Fitting an antibody to a MafI family immunity protein

The surface covered by this antibody was largely helical, with exposed nonpolar side chains lying among acidic ones and a short loop alongside. It belonged to a MafI family immunity protein from Enterobacterales. All structures and effects on binding described here came from computation, not from experiment.

Target sequence: MKREMTVRALKERLSRYPDEAMCCGTFWLADDFLQLEPSLDEDEIDTAMELADRCHDANVGFNWEFLQWAIDEILEVRDVLAD

Starting antibody variable domains: VH: EVQLQESGPSLVKPSQTLSLTCSVTGDSVTSKDWSWIRKFPGNKLEYMGYIFKGGGTVYHPSLKSRISITRDTSKNQYYLQLNSVTTEDTATYYCASHRSDVWGAGTTVTVSS VL: DIVLTQSPATLSVTPGDSVSLSCRASQSASLFFHWYQQKSHESPRLLIKYISHLVSGIPSRFSGSGSGTDFTLSINSVETEDFGMYFCQQMFNMPFTFGGGTKLEIK

The two are predicted to dock like this:
Amino acid sequence: MKREMTVRALKERLSRYPDEAMCCGTFWLADDFLQLEPSLDEDEIDTAMELADRCHDANVGFNWEFLQWAIDEILEVRDVLAD
Amino acid sequence: EVQLQESGPSLVKPSQTLSLTCSVTGDSVTSKDWSWIRKFPGNKLEYMGYIFKGGGTVYHPSLKSRISITRDTSKNQYYLQLNSVTTEDTATYYCASHRSDVWGAGTTVTVSS
Amino acid sequence: DIVLTQSPATLSVTPGDSVSLSCRASQSASLFFHWYQQKSHESPRLLIKYISHLVSGIPSRFSGSGSGTDFTLSINSVETEDFGMYFCQQMFNMPFTFGGGTKLEIK
Repeated sequence: MKREMTVRALKERLSRYPDEAMCCGTFWLADDFLQLEPSLDEDEIDTAMELADRCHDANVGFNWEFLQWAIDEILEVRDVLAD
Repeated sequence: EVQLQESGPSLVKPSQTLSLTCSVTGDSVTSKDWSWIRKFPGNKLEYMGYIFKGGGTVYHPSLKSRISITRDTSKNQYYLQLNSVTTEDTATYYCASHRSDVWGAGTTVTVSS
Repeated sequence: DIVLTQSPATLSVTPGDSVSLSCRASQSASLFFHWYQQKSHESPRLLIKYISHLVSGIPSRFSGSGSGTDFTLSINSVETEDFGMYFCQQMFNMPFTFGGGTKLEIK
């Protein structure tokens, strides 16, 4: 089951734990996508995030190469729509 | 013009490893993402996985315990390795560009005793 | 998994007829939806990418439409070279999946 992909949802999940509780993990925010492709707009970033979440391999996880792949797919969509 | 051609055995015994080669001409194997797709008897297509330009891979979840996609830059080839095959792996195997605008001719592999 | 259900399984037509092939997704495929043709003894060929964008070199009698979960491939005035199998595909959710195909055959 897919989780809601918002900062609010993550904050709500974390609020059940003490602030000093240890946690681990990796997450990617809009600025990480903009670091790879500064020309993305908000809608493009949202779509790239959704695509990445739906297509990642849990045993591989999110990494820079996979984020770049999702961005490249969005750039292909942009090129197609511009025609 | 990019062209893809599969090569490998046409017959593999159960429990063995199926190994196929895709030869890429007209482009570098490191310039695009490349995939393996198979078609079962009865016209069912399955997207098996792909290899990124940078060498990372993404696999179909049901295959990831026994699939490997690799490449050799010096030979301009990429490869499929599928371990522990059964008769249910009998199919025509295609290499293709990731966005599937270029396909190889396909090679039929039968898994049988 | 996103299951793609194509209908009808077989379409029997006469050259010159106009037809529509349906593909329904079990959940949204967003824009990441494509159509392929496979003729006898050939590899699949990409016809339409991203729902409605005709691939370079594909005749203009082919068109695609739809959104989200319901997609249609249309062929205006079928020609003899159009007979064969047609598959839909989604590339929004891993595993990427294909429909079961529609066979377009001569009546």

Residues were numbered sequentially along each chain, not by an antibody convention. At the start, the heavy chain lay mainly against the target helix running through Glu65, Trp69, Asp72 and Glu73. The light chain covered its continuation to Val80, along with the target stretch from Thr47 to Cys55. This design served as the current lead until a variant surpassed it.

Step 1 made the light swap N93R, where the asparagine had hydrogen-bonded to target Arg54 and rested against it. Predicted affinity decreased, and the swap was dropped. The variant could not be placed reliably on the target, so repulsion between the arginines was only a possible explanation.

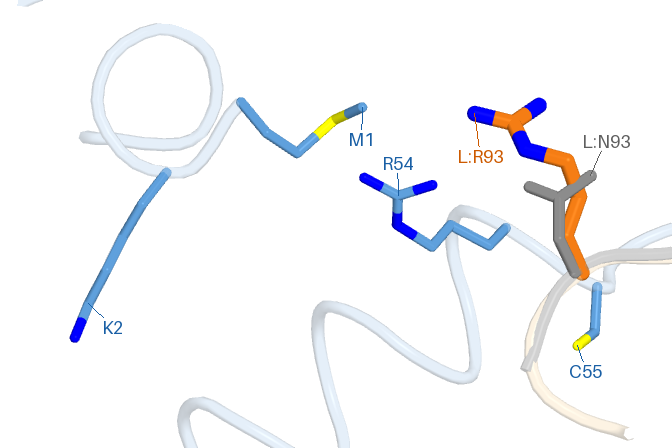
Light N93R is shown near target Arg54 and Cys55, with the old side chain gray, the new one orange and target residues blue. Only one of the repeated predictions is pictured each time, with dashes for its possible hydrogen bonds; the description keeps to bonds found in a majority of the models.

Step 2 made heavy F52L, replacing a ring that had lain against target Glu65, Phe66 and Trp69. Predicted affinity increased, and this variant became the current lead. Leucine retained contact with Glu65 and Trp69. Elsewhere, heavy Arg99 gained a salt bridge to target Glu76, although heavy Asp33 came near the like charge of target Glu73. The smaller side chain may have let the heavy loops settle more favorably.

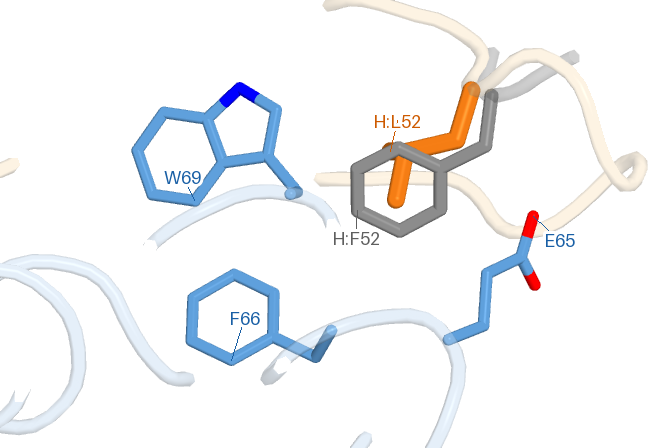
Heavy F52L is shown with target Glu65, Phe66 and Trp69.

Step 3 combined heavy T57A with light M94W. The threonine had only grazed target Val60, while the methionine had contacted target Cys55 and shared a backbone hydrogen bond with Arg54. The pair increased predicted affinity and was carried forward. Tryptophan preserved the methionine's contacts, and alanine brushed target Asp57, Asn59 and Val60. Heavy Leu52, Val58 and Tyr59 gained contacts with this loop, while heavy Gly55 and Gly56 lost their bonds to target Glu65. A shift toward the loop may have helped, but neither swap could be credited alone.

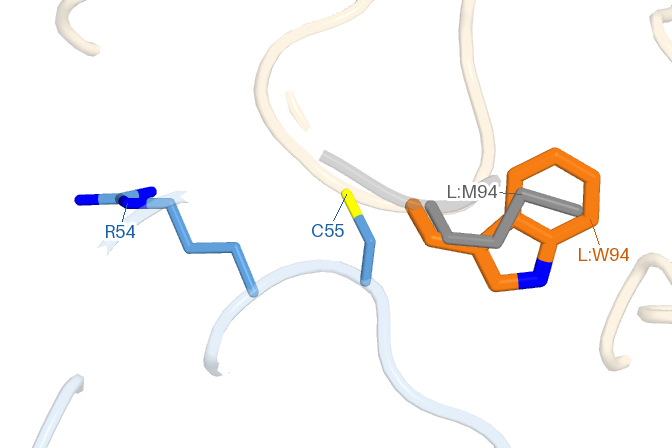
Light M94W is shown beside target Arg54 and Cys55.

Step 4 paired heavy D33Y and V58Q. The aspartate had sat near target Glu73, and the valine against target Asp57. An increase in predicted affinity brought both into the current lead. Tyrosine lay against target Trp69 and Asp72 and hydrogen-bonded to the latter. Glutamine bonded to target Asp57 and the Cys55 backbone, and also touched Val60. Relief of charge repulsion and the new hydrogen bonds could each have contributed.

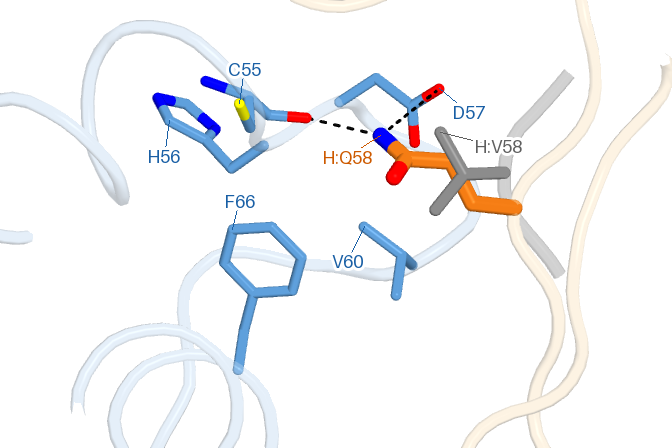
Heavy V58Q is shown with target Cys55, Asp57 and Val60.

Step 5 tried heavy Q58I, replacing the glutamine that bonded to target Cys55 and Asp57. Predicted affinity decreased, so glutamine stayed. Isoleucine touched target Asp57, Val60 and Phe66, but its side chain could form no hydrogen bonds, and heavy Tyr59 lost contact with target Asn59. This loop appeared to prefer a polar partner to nonpolar contact alone.

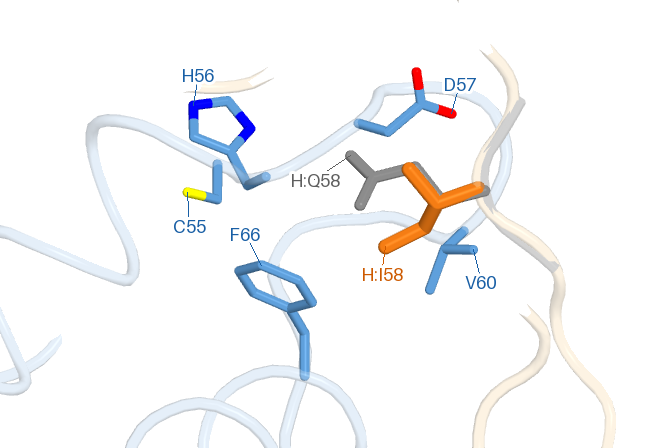
Heavy Q58I is shown among target Cys55, Asp57, Val60 and Phe66.

Step 6 joined heavy Y33M to light L31Q. The tyrosine had engaged target Trp69 and Asp72, and the leucine had leaned on target Val77. The pair decreased predicted affinity and was set aside. Methionine kept only the Trp69 contact, glutamine scarcely reached target Val77 and Leu81, and heavy Lys53 lost its salt bridge to Asp72. Losses at either site could have been responsible.

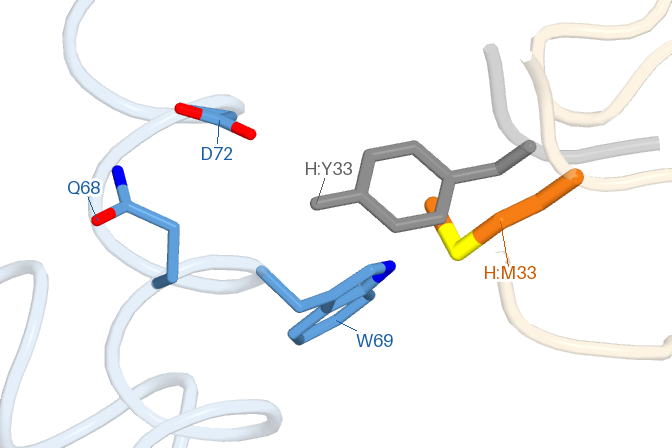
Heavy Y33M is shown with target Gln68, Trp69 and Asp72.

Step 7 made heavy Y33I and H98M. Both old rings had rested on target Trp69, with the histidine hydrogen-bonded to it and the tyrosine to target Asp72. Predicted affinity decreased, and neither swap was kept. The replacements still touched Trp69, but those hydrogen bonds disappeared, as did the salt bridge from heavy Lys53. Nonpolar contact seemed an incomplete substitute, though the effects of the two swaps were not separated.

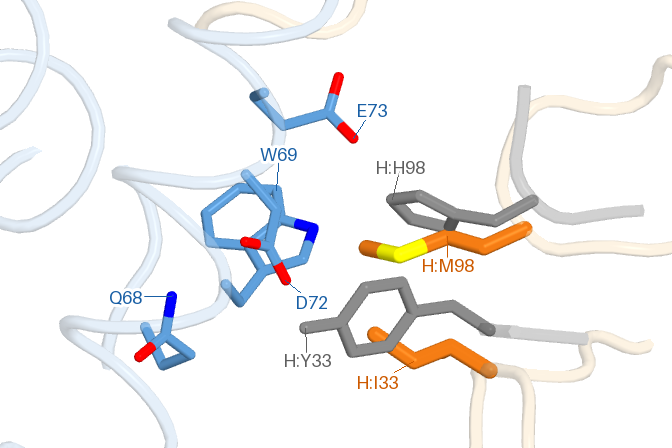
Heavy Y33I and H98M are shown near target Trp69, Asp72 and Glu73.

Step 8 introduced heavy L52G, where leucine had contacted target Val60 and Glu65. A large decrease in predicted affinity left the current lead in place. Glycine hardly met Glu65, and heavy Ala57, Gln58 and Tyr59 lost contacts with target Asn59 or Val60, although new polar contacts formed. Together with step 2, this suggested that a medium-sized nonpolar side chain filled the space better than a large ring or none at all.

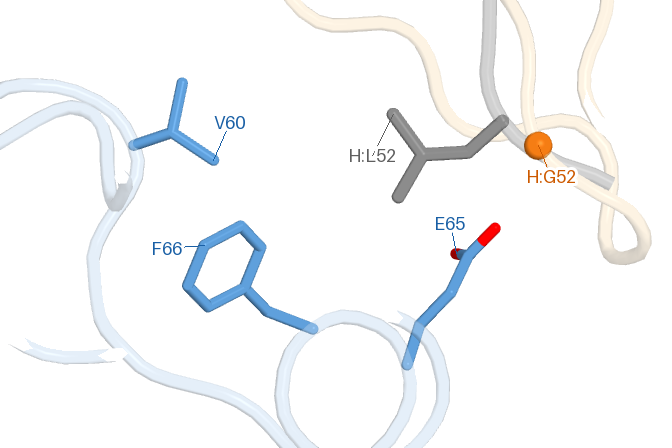
Heavy L52G is shown with target Val60, Glu65 and Phe66.

Step 9 made heavy G54T at a glycine whose backbone had hydrogen-bonded to target Glu65. Predicted affinity was essentially unchanged, and glycine was retained. Threonine both bonded to Glu65 and lay against it, apparently exchanging one adequate arrangement for another.

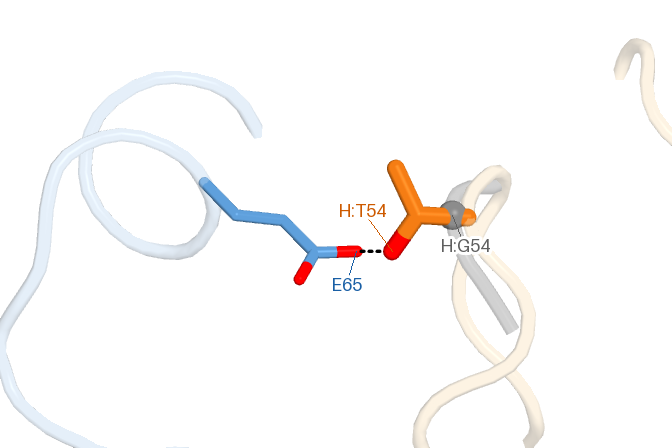
Heavy G54T is shown beside target Glu65.

Step 10 combined heavy G54S, at the same glycine facing target Glu65, with light F32V, whose ring had covered target Thr47, Leu51 and Val77. Predicted affinity held about level, and the pair was not adopted. Serine kept the backbone bond and added a side-chain bond to Glu65. Valine contacted target Glu73, to which light Tyr50 gained a hydrogen bond. These gains may have offset the loss of the ring, or both swaps may have mattered little.

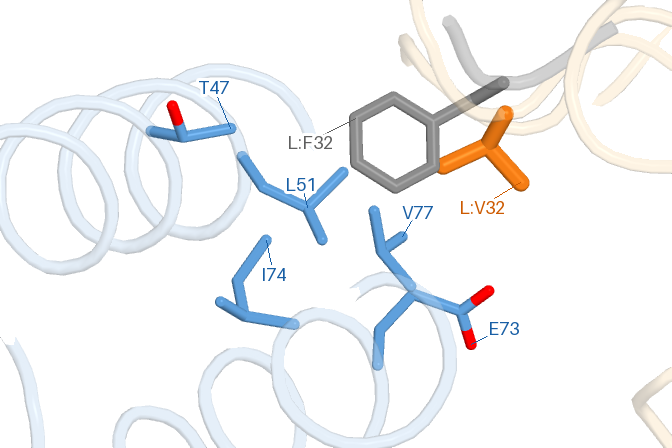
Light F32V is shown with target Thr47, Leu51, Glu73 and Val77.

Step 11 paired heavy G55H and Y59Q. The glycine had skimmed target Glu65, and the tyrosine had rested on target Asn59. With little change in predicted affinity, the current lead stood. The backbones of heavy His55 and Gly56 bonded to Glu65, whereas the new glutamine made only faint contact with the target loop and heavy Ala57 lost its bond to Asn59. Gains on the helix plausibly balanced losses on the loop.

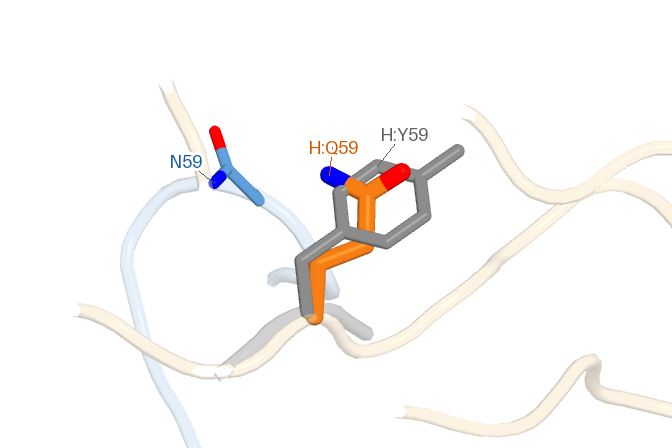
Heavy Y59Q is shown next to target Asn59.

Step 12 made heavy Y50L and A57N. The tyrosine had pressed against target Trp69, and the alanine backbone had bonded to target Asn59. Predicted affinity decreased sharply, and both swaps were discarded. Leucine scarcely reached Trp69, asparagine lacked the Asn59 bond, and heavy Leu52 and Gln58 lost contact with target Val60. The antibody seemed to have loosened from both Trp69 and the loop, with each swap's share unknown.

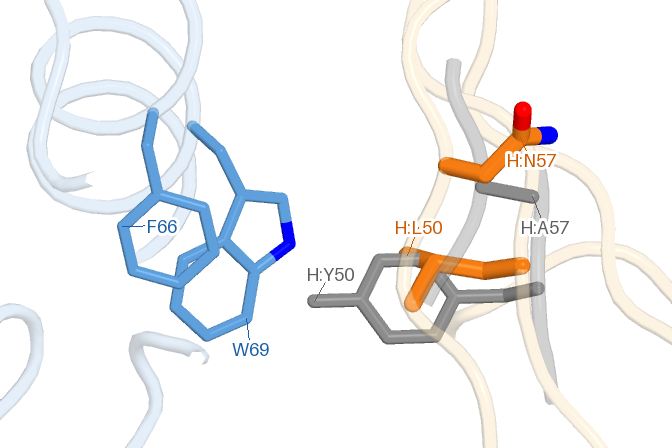
Heavy Y50L and A57N are shown with target Phe66 and Trp69.

Step 13 tried light N93S at the asparagine that hydrogen-bonded to target Arg54. Predicted affinity stayed much the same, and asparagine remained. Serine touched Arg54 without the bond, which suggested that the bond was dispensable and that the arginine of step 1 had suffered from its bulk or charge.

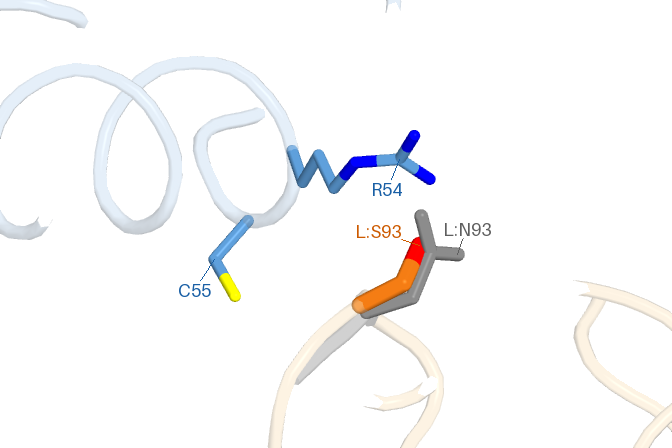
Light N93S is shown near target Arg54 and Cys55.

Step 14 combined heavy Y33T with light F32S. The tyrosine had met target Trp69 and Asp72, and the phenylalanine target Thr47, Leu51 and Val77. The result was a large decrease in predicted affinity, and the pair was dropped. Threonine only brushed Trp69, while serine left the nonpolar patch and bonded to target Glu73. New polar contacts probably could not repay the removal of both rings.

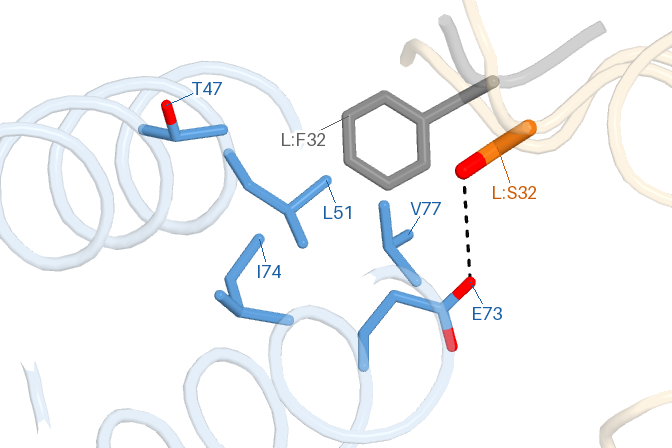
Light F32S is shown among target Thr47, Leu51, Glu73 and Val77.

Step 15 made heavy Y33F and Y50K. Both tyrosines had flanked target Trp69, with heavy Tyr33 also bonded to target Asp72. Predicted affinity decreased steeply, leaving the current lead unchanged. Phenylalanine kept the Trp69 contact but lost Asp72, and lysine made little contact with Trp69. Either loss could have contributed.

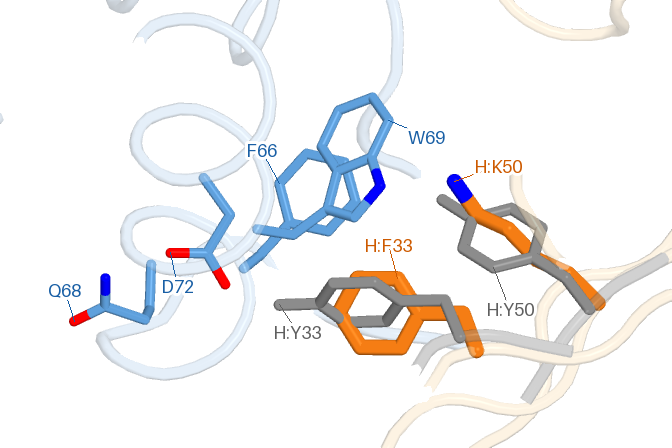
Heavy Y33F and Y50K are shown with target Phe66, Trp69 and Asp72.

Step 16 made heavy Y33F alone, removing just the hydroxyl from the tyrosine that touched target Trp69 and bonded to Asp72. This swap greatly decreased predicted affinity and was rejected. The ring still met Trp69, but the Asp72 bond vanished. Heavy Lys53 also parted from Asp72, heavy Tyr50 from Trp69, and heavy Ala57 from target Asn59. The hydroxyl thus appeared to help position its neighbors. The contacts did not explain why the variants carrying methionine or isoleucine here had lost less.

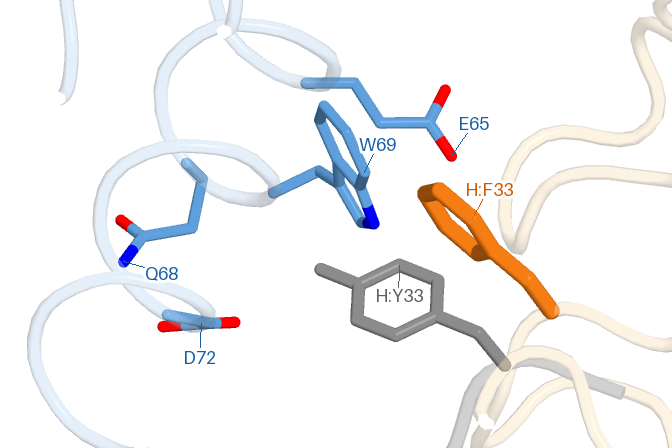
Heavy Y33F is shown with target Glu65, Gln68, Trp69 and Asp72.

The best design overall was the one reached in step 4, carrying heavy D33Y, F52L, T57A and V58Q with light M94W. Its predicted affinity was far above that of the start, and its interface was modelled with confidence.

Final sequences: VH: EVQLQESGPSLVKPSQTLSLTCSVTGDSVTSKYWSWIRKFPGNKLEYMGYILKGGGAQYHPSLKSRISITRDTSKNQYYLQLNSVTTEDTATYYCASHRSDVWGAGTTVTVSS VL: DIVLTQSPATLSVTPGDSVSLSCRASQSASLFFHWYQQKSHESPRLLIKYISHLVSGIPSRFSGSGSGTDFTLSINSVETEDFGMYFCQQMFNWPFTFGGGTKLEIK

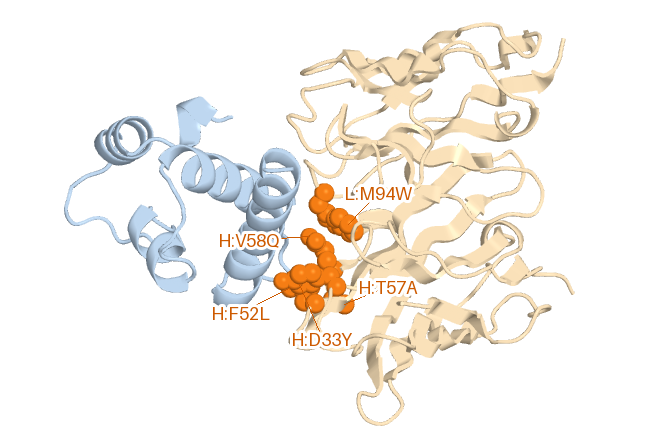
The final complex is shown with the target pale blue, the antibody pale orange and the side chains that differ from the start as orange spheres.

The predictions favored a binder that surrounded target Trp69 while supplying polar partners to the nearby acids. The clearest preference was for tyrosine at heavy position 33, with its ring on Trp69 and its hydroxyl toward Asp72. Heavy position 52 was best served by a medium-sized nonpolar leucine near target Val60, and heavy position 58 by a glutamine able to bond to Cys55 and Asp57. Heavy Tyr50 and His98 appeared worth keeping against Trp69, although they were changed only in pairs. Heavy Lys53, heavy Arg99 and light Lys49 supplied salt bridges to the acidic helix but were never varied, and heavy Ala57 and light Trp94 were supported only as a combination.

The predictions disfavored removing the heavy Tyr33 hydroxyl, emptying heavy position 52, making heavy position 58 nonpolar and, less certainly, placing arginine opposite target Arg54. Variants with extra contacts to target Glu65 brought no net gain. What this surface appeared to reward was close nonpolar contact joined to well-placed hydrogen bonds, maintained on the helix and the loop together.